The target is a bacterial DUF3168 domain-containing protein.

Target sequence: MIEKGLLTLLKTTLTPTASSIYAQLLPQDSTFPAITFSKVSGPREYCHAGQMYAEPRMQIDCWAKGYLEAKTLAENVRVALSGYTGTFDSKKVMACFLVNETDIYDPDTQLHRVILDFRFAIEE

Starting minibinder sequence: QRHYEYPRTAAGMRRVVDEVRREAAENPDDRVLQNKFFAARQLLAKYERTGSPIYLKVFDRVLN

Predicted complex (target, then binder):
Amino acid sequence: MIEKGLLTLLKTTLTPTASSIYAQLLPQDSTFPAITFSKVSGPREYCHAGQMYAEPRMQIDCWAKGYLEAKTLAENVRVALSGYTGTFDSKKVMACFLVNETDIYDPDTQLHRVILDFRFAIEE
Amino acid sequence: QRHYEYPRTAAGMRRVVDEVRREAAENPDDRVLQNKFFAARQLLAKYERTGSPIYLKVFDRVLN
């Protein structure tokens, strides 16, 4: 699962900057700043020269009580992931690039959320 | 939201990269456009080096 490799990379590179990193949902009583990530769409799979490839789209949310704090966390995620190549759970990451960034503030929770949209190329 | 039409060749991709470079230079505070230029340049280089069609597909997805 590429989600497992992504979690490992984020924990390895961002733990001093983020208090917590979660798949999909913020737990109740989360500490901030925090990162959540999810697969936004099913991977588009295809074959070339007998090899299977996928291009999944991943959303990474950077949550913080301060706006600049959330933006700083998002920049650290971008630096760690944009242009990344390597291995996610035995699958080769051939490309990973940030394709969109959106800032949201939720007044009910008083949290800033920076939503990063990454496109991957994965050799299956 | 900009849409780029180009021949699906390295030369076509290179012309798009040059166009995105100019647009990014004209808009230094546009983070989305800066990221598009960064990605397009690297994906072109990967495509030129390998010929793998995955890089062309991701190039198109990043830009469009």

All structures and binding outcomes described here were computed, and none was measured experimentally.

## Variant 1: R61->M

In helix 3 of the starting binder, R61 formed a salt bridge with target E55 and lay against target R44, close to the positive charges of both R44 and R119. R61->M was predicted to diminish binding, so the starting design remained the running best. No reliable pose emerged, but losing the salt bridge probably cost more than relieving the charge repulsion gained.

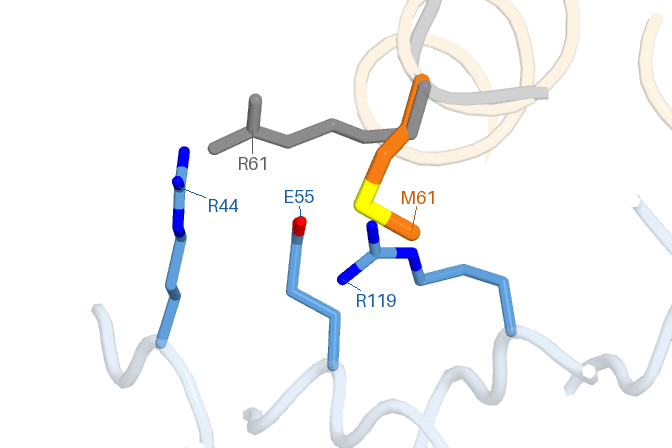
R61->M is overlaid on the earlier pose, with the old side chain in gray, the new one in orange and target R44, E55 and R119 in blue. These views use one predicted model apiece and draw its polar contacts as dashes; only those that persist from model to model count as bonds in the text.

## Variant 2: L43->H

L43->H replaced a leucine in binder helix 2 that rested against target F97. Predicted binding was greatly reduced, and leucine was kept. The variant could not be placed with confidence; polar histidine presumably made a poorer partner for this hydrophobic patch.

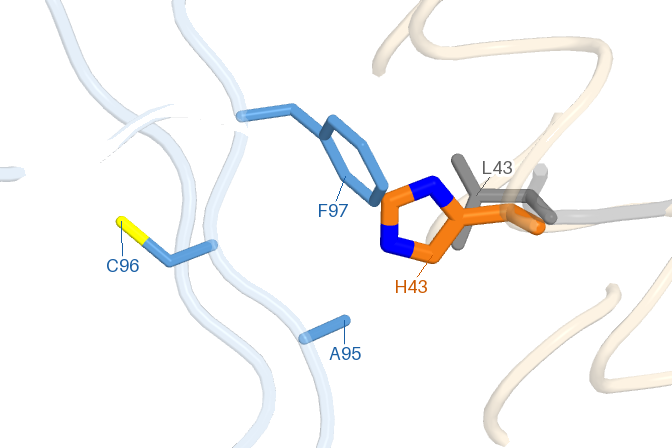
L43->H is overlaid on the earlier pose beside target A95, C96 and F97.

## Variant 3: A39->L

Binder A39, one turn earlier in helix 2, also touched target F97. A39->L was predicted to be harmful and was dropped. Its contacts were uncertain, but the larger side chain may have held the helix away from the aromatic ring.

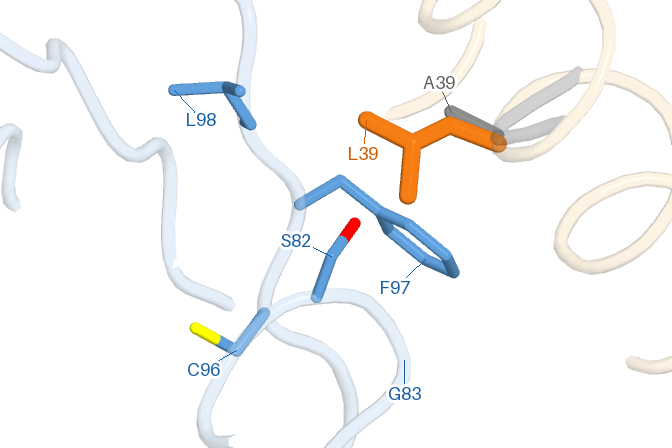
A39->L is superimposed on the earlier pose near target S82, F97 and L98.

## Variant 4: K57->M

K57->M removed the charge from a binder helix 3 residue that lay along target Y46. The variant was predicted to bind much more weakly and was discarded. No dependable pose was obtained. A lysine can interact with tyrosine through its charged tip as well as its hydrocarbon stem, and methionine may have replaced only the stem.

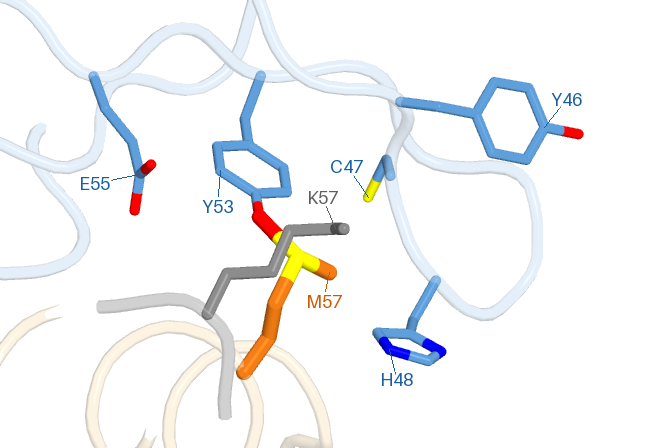
K57->M is shown with target Y46, H48, Y53 and E55.

## Variant 5: Y55->K

Binder Y55, in helix 3, covered M94 and A95 on a target strand. Y55->K was predicted to destabilize the complex severely, so tyrosine stayed. Although the new geometry was unresolved, a flexible, charged chain was probably a poor replacement for a flat ring on this nonpolar surface.

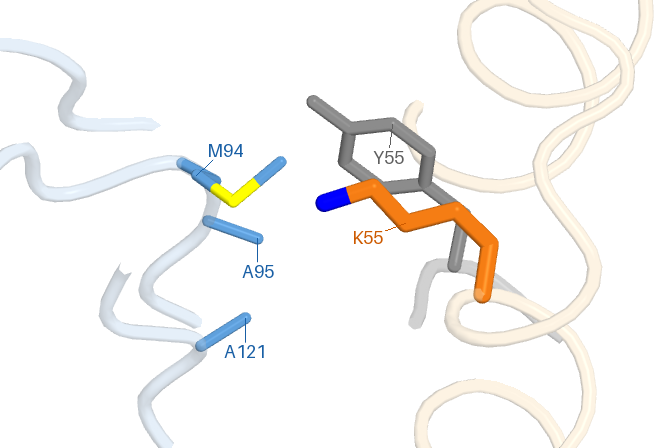
Y55->K is overlaid on the earlier pose with target M94, A95 and A121.

## Variant 6: A39->G

A39->G removed the methyl group with which this binder helix 2 residue touched target F97. Predicted binding was reduced, and alanine was retained. The pose was uncertain, but glycine may have both lost that contact and loosened the helix. Together with the leucine result, this suggested a site suited to a small side chain.

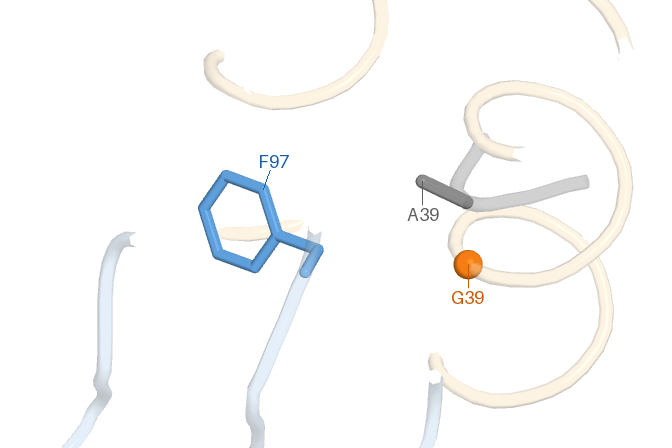
A39->G is shown beside target F97.

## Variant 7: F38->H

F38->H exchanged the ring of a binder helix 2 residue that contacted target S82 and F97. The substitution was predicted to diminish binding and was not adopted. New contacts could not be assigned, though the smaller, more polar ring plausibly buried less hydrophobic surface.

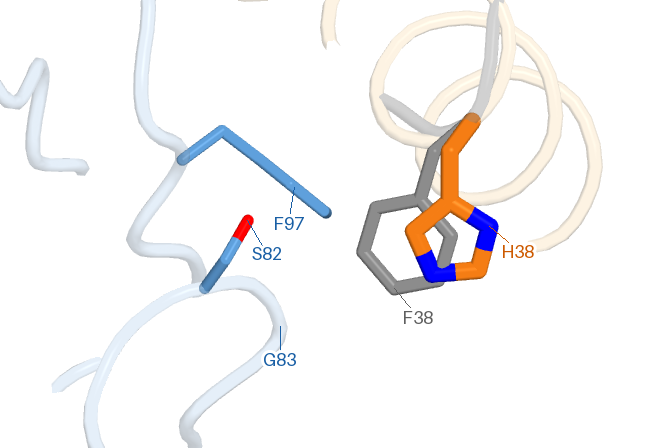
F38->H is superimposed on the earlier pose near target S82, G83 and F97.

## Variant 8: Y55->W

Y55->W enlarged the binder helix 3 ring that sat over target M94 and A95. It was predicted to be very harmful and was set aside. No trustworthy pose was found. Since lysine had also fared badly, the site seemed to depend on the size or hydroxyl group of tyrosine, beyond aromatic character alone.

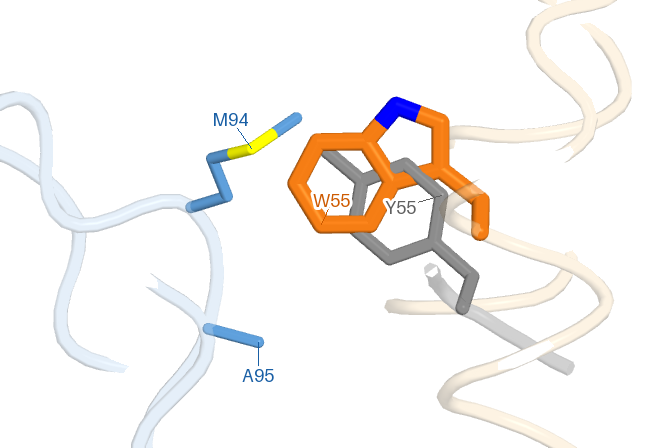
Y55->W is shown with target M94 and A95.

## Variant 9: I54->M

Binder I54, in helix 3, nestled among target Y46, Y53, M94 and A121, and its backbone hydrogen-bonded to Y46. With I54->M, predicted binding was sharply reduced, and isoleucine was kept. The variant's placement was unclear, but flexible, unbranched methionine may have filled this hydrophobic site less snugly.

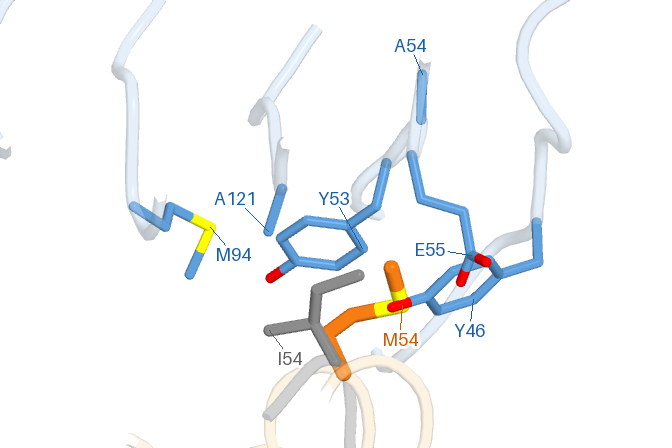
I54->M is overlaid on the earlier pose among target Y46, Y53, M94 and A121.

## Variant 10: N35->Q

N35->Q lengthened a binder helix 2 side chain that touched target L98. The variant was predicted to bind more weakly and was dropped. It gave no reliable pose. Because the amide was preserved, the extra length and flexibility were the likely cause.

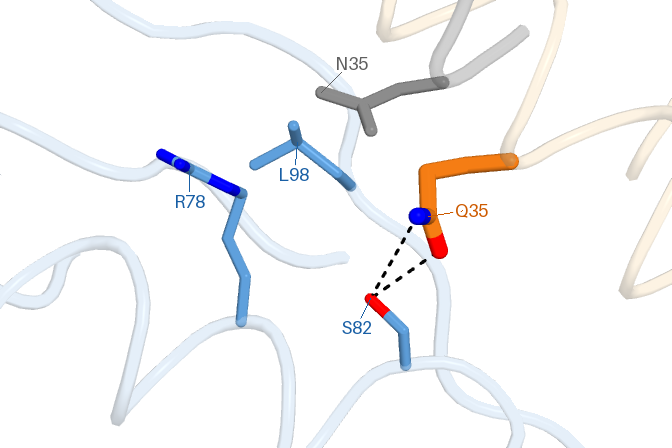
N35->Q is shown near target R78, S82 and L98.

## Variant 11: L43->M

L43->M placed an unbranched side chain where the leucine of binder helix 2 met target F97. It was predicted to destabilize the complex and was not kept. The contacts remained undetermined, but the penalty was milder than for histidine, suggesting that both hydrophobicity and the shape of leucine mattered.

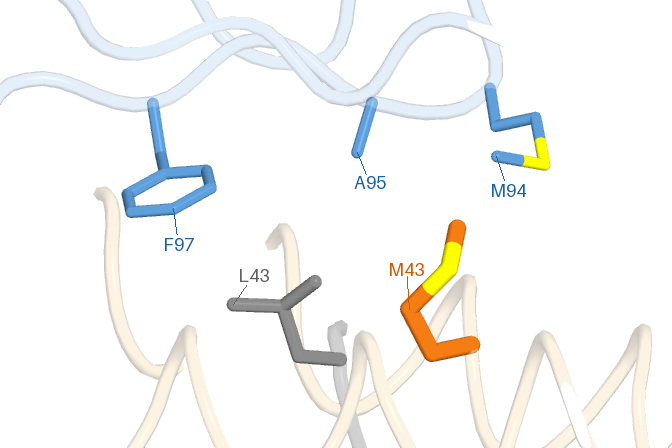
L43->M is shown with target M94, A95 and F97.

## Variant 12: Q42->F

Binder Q42, in helix 2, also leaned on target F97. Q42->F was predicted to be harmful, leaving the starting design as the running best. The complex was too uncertain to reveal any ring stacking; a rigid, bulky ring may not have fitted where glutamine did.

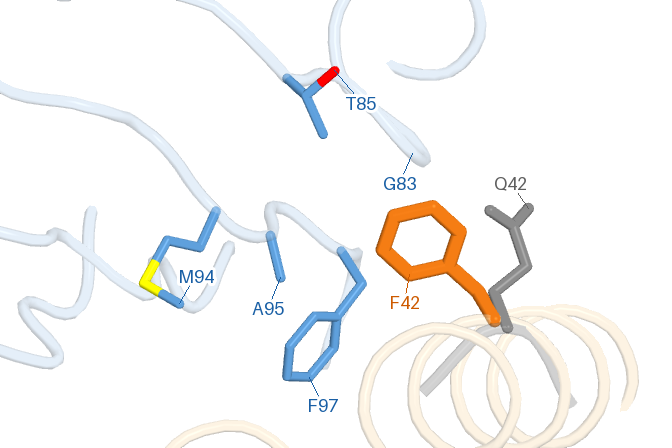
Q42->F is shown near target G83, T85 and F97.

## Variant 13: V32->T

V32->T added polarity to a binder helix 2 residue that only grazed target V99, N100 and E101. The substitution was predicted to boost binding and was carried forward in the new running best. Binder T32 formed a hydrogen bond with target N100. Threonine resembles valine in shape, so it probably gained this polar contact without demanding extra room.

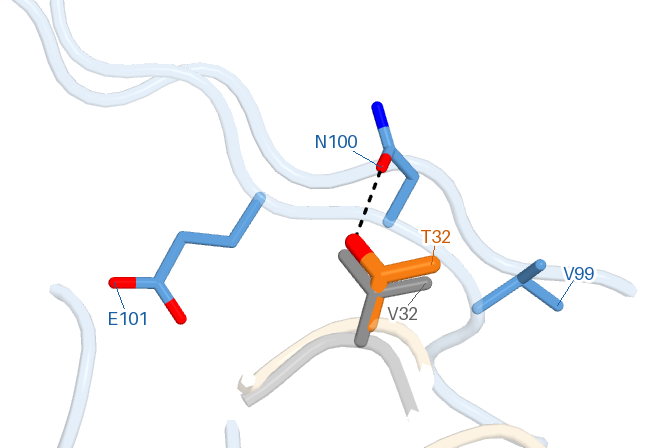
V32->T is shown with target V99, N100 and E101.

## Variant 14: K46->F

In the running best, helix 2 residue K46 made only glancing contact with target T85 and M94. K46->F was predicted to diminish binding and was rejected. The new ring lay against target T85 and F97, and binder Y55 gained a hydrogen bond to the backbone of target M94. However, binder V58 lost contact with target A121, as did binder V62 with target R119. These helix 3 losses may have outweighed the gains.

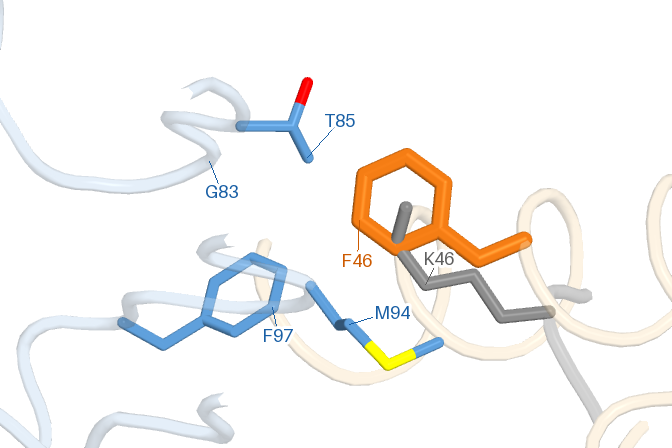
K46->F is shown with target G83, T85, M94 and F97.

## Variant 15: Q42->K

Q42->K introduced a positive charge where the glutamine of binder helix 2 touched target F97. The variant was predicted to bind far more weakly than the running best and was discarded. Its pose could not be established. With phenylalanine also disfavored, this site appeared to suit a flexible but uncharged side chain.

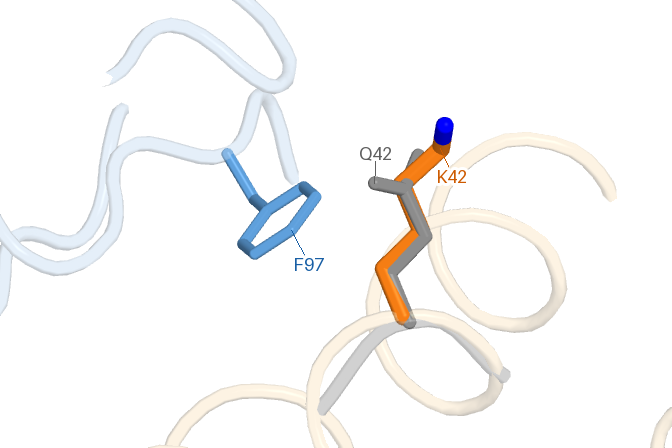
Q42->K is overlaid on the earlier pose beside target F97.

## Variant 16: F38->K

F38->K replaced the binder helix 2 ring that rested on target S82 and F97. It was predicted to destabilize the complex strongly, and phenylalanine was retained. The binder adopted a different pose, in which its K38 merely brushed target T85. As with histidine, the loss of a large nonpolar surface was the likely cause.

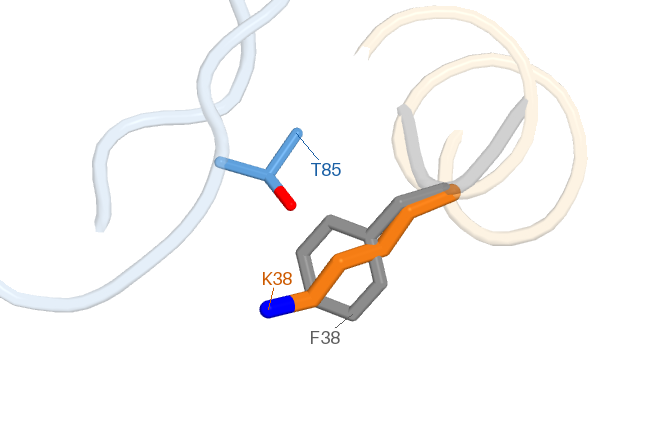
F38->K is shown near target T85, with the old binder overlaid on the new pose.

## Variant 17: K46->N

K46->N shortened and neutralized the binder helix 2 residue that skimmed target T85 and M94. Predicted binding was greatly reduced, so lysine stayed. No dependable pose emerged, and the sparse original contacts did not explain so large an effect. Both replacements at this position removed a positive charge, which may have contributed.

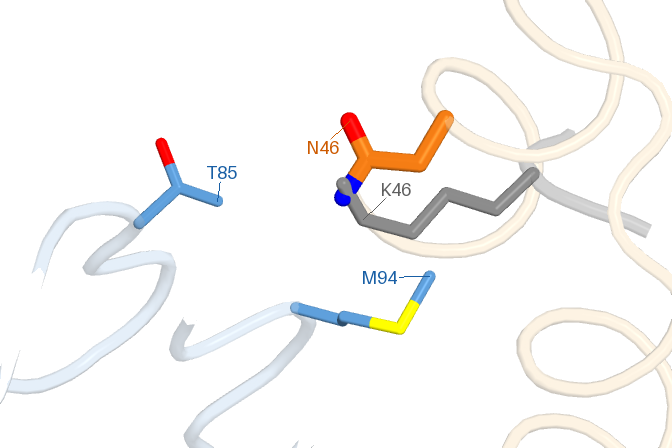
K46->N is shown with target T85 and M94.

## Variant 18: N35->S

N35->S shortened a binder helix 2 side chain that touched target L98 and V99 in the running best. Predicted binding was greatly improved, and this variant, which retained V32->T, became the running best. Binder S35 stayed against target L98 and formed hydrogen bonds with its backbone and with target S82.

The pose shifted, bringing binder R31 against target R78 and binder T32 against target L98 and V99. In exchange, binder R31 lost its salt bridge to target E75, binder T32 its hydrogen bond to target N100, and binder F38 its contact with target F97. The small serine probably let the helix settle where its hydroxyl could reach both partners, more than repaying these losses.

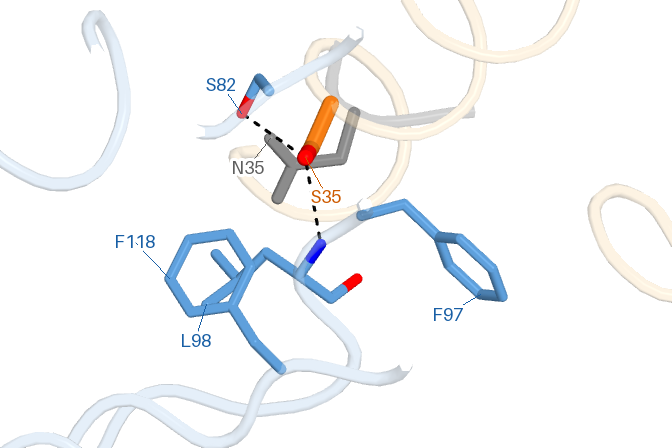
N35->S is shown with target S82, F97, L98 and F118, with the old binder overlaid on the new pose.

## Variant 19: V58->I

V58->I enlarged a binder helix 3 residue that sat among target Y53, M94 and A121. It was predicted to be very harmful and was not carried forward. Isoleucine still touched target M94 and A121, but no longer Y53. Elsewhere, binder I54 gained contact with target H48, binder Y55 hydrogen-bonded to target K92, and binder R61 was no longer near the like charge of target R119. However, binder A39 parted from target F97 and binder K57 from target Y53. The added bulk may have disturbed the seating of both helices.

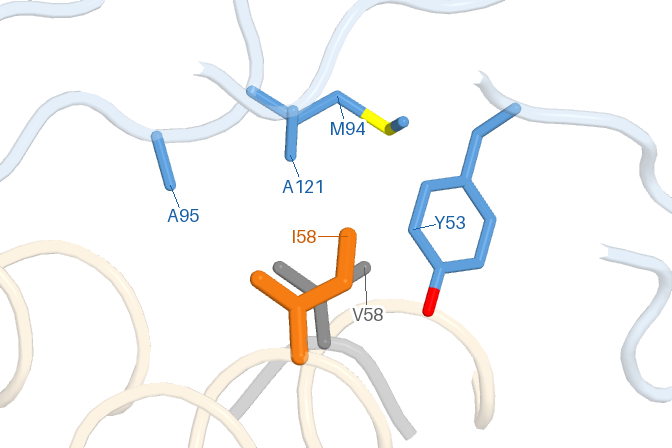
V58->I is shown among target Y53, M94, A95 and A121.

## Best design and target preferences

The best design overall combined V32->T and N35->S. It was predicted to bind much more tightly than the starting design, with a confidently modelled interface.

Final sequence: QRHYEYPRTAAGMRRVVDEVRREAAENPDDRTLQSKFFAARQLLAKYERTGSPIYLKVFDRVLN

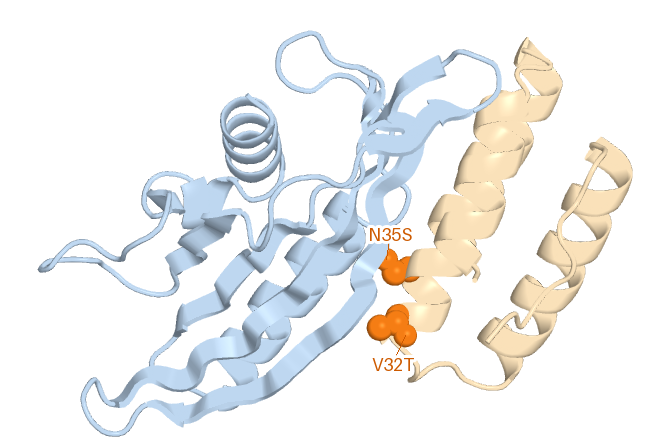
The whole final complex is shown with the target in pale blue, the binder in pale orange and the side chains that differ from the start as orange spheres.

The predictions favored a binder that laid two helices closely over the target's strands. In binder helix 2, they favored small hydroxyl-bearing residues: S35, which hydrogen-bonded to target S82 and the L98 backbone, and T32, which ended up against target L98 and V99. Further along, the preferred binder residues were a nonpolar ring at F38, a small side chain at A39 facing target F97, a neutral amide at Q42, a branched hydrophobic chain at L43 and lysine at position 46. These preferences were tested only before the pose shifted with N35->S.

In binder helix 3, the predictions favored branched I54 and compact V58 against target Y53 and M94, with tyrosine at position 55 over target M94. They also favored positive charges at binder K57, beside the target's aromatic residues, and at binder R61, paired with target E55 despite the nearby arginines. They disfavored extra bulk at binder positions 35, 39, 55 and 58, glycine at 39, greater polarity at 38 and 43, a new positive charge at 42 or 55, and the tested neutral replacements at 46, 57 and 61.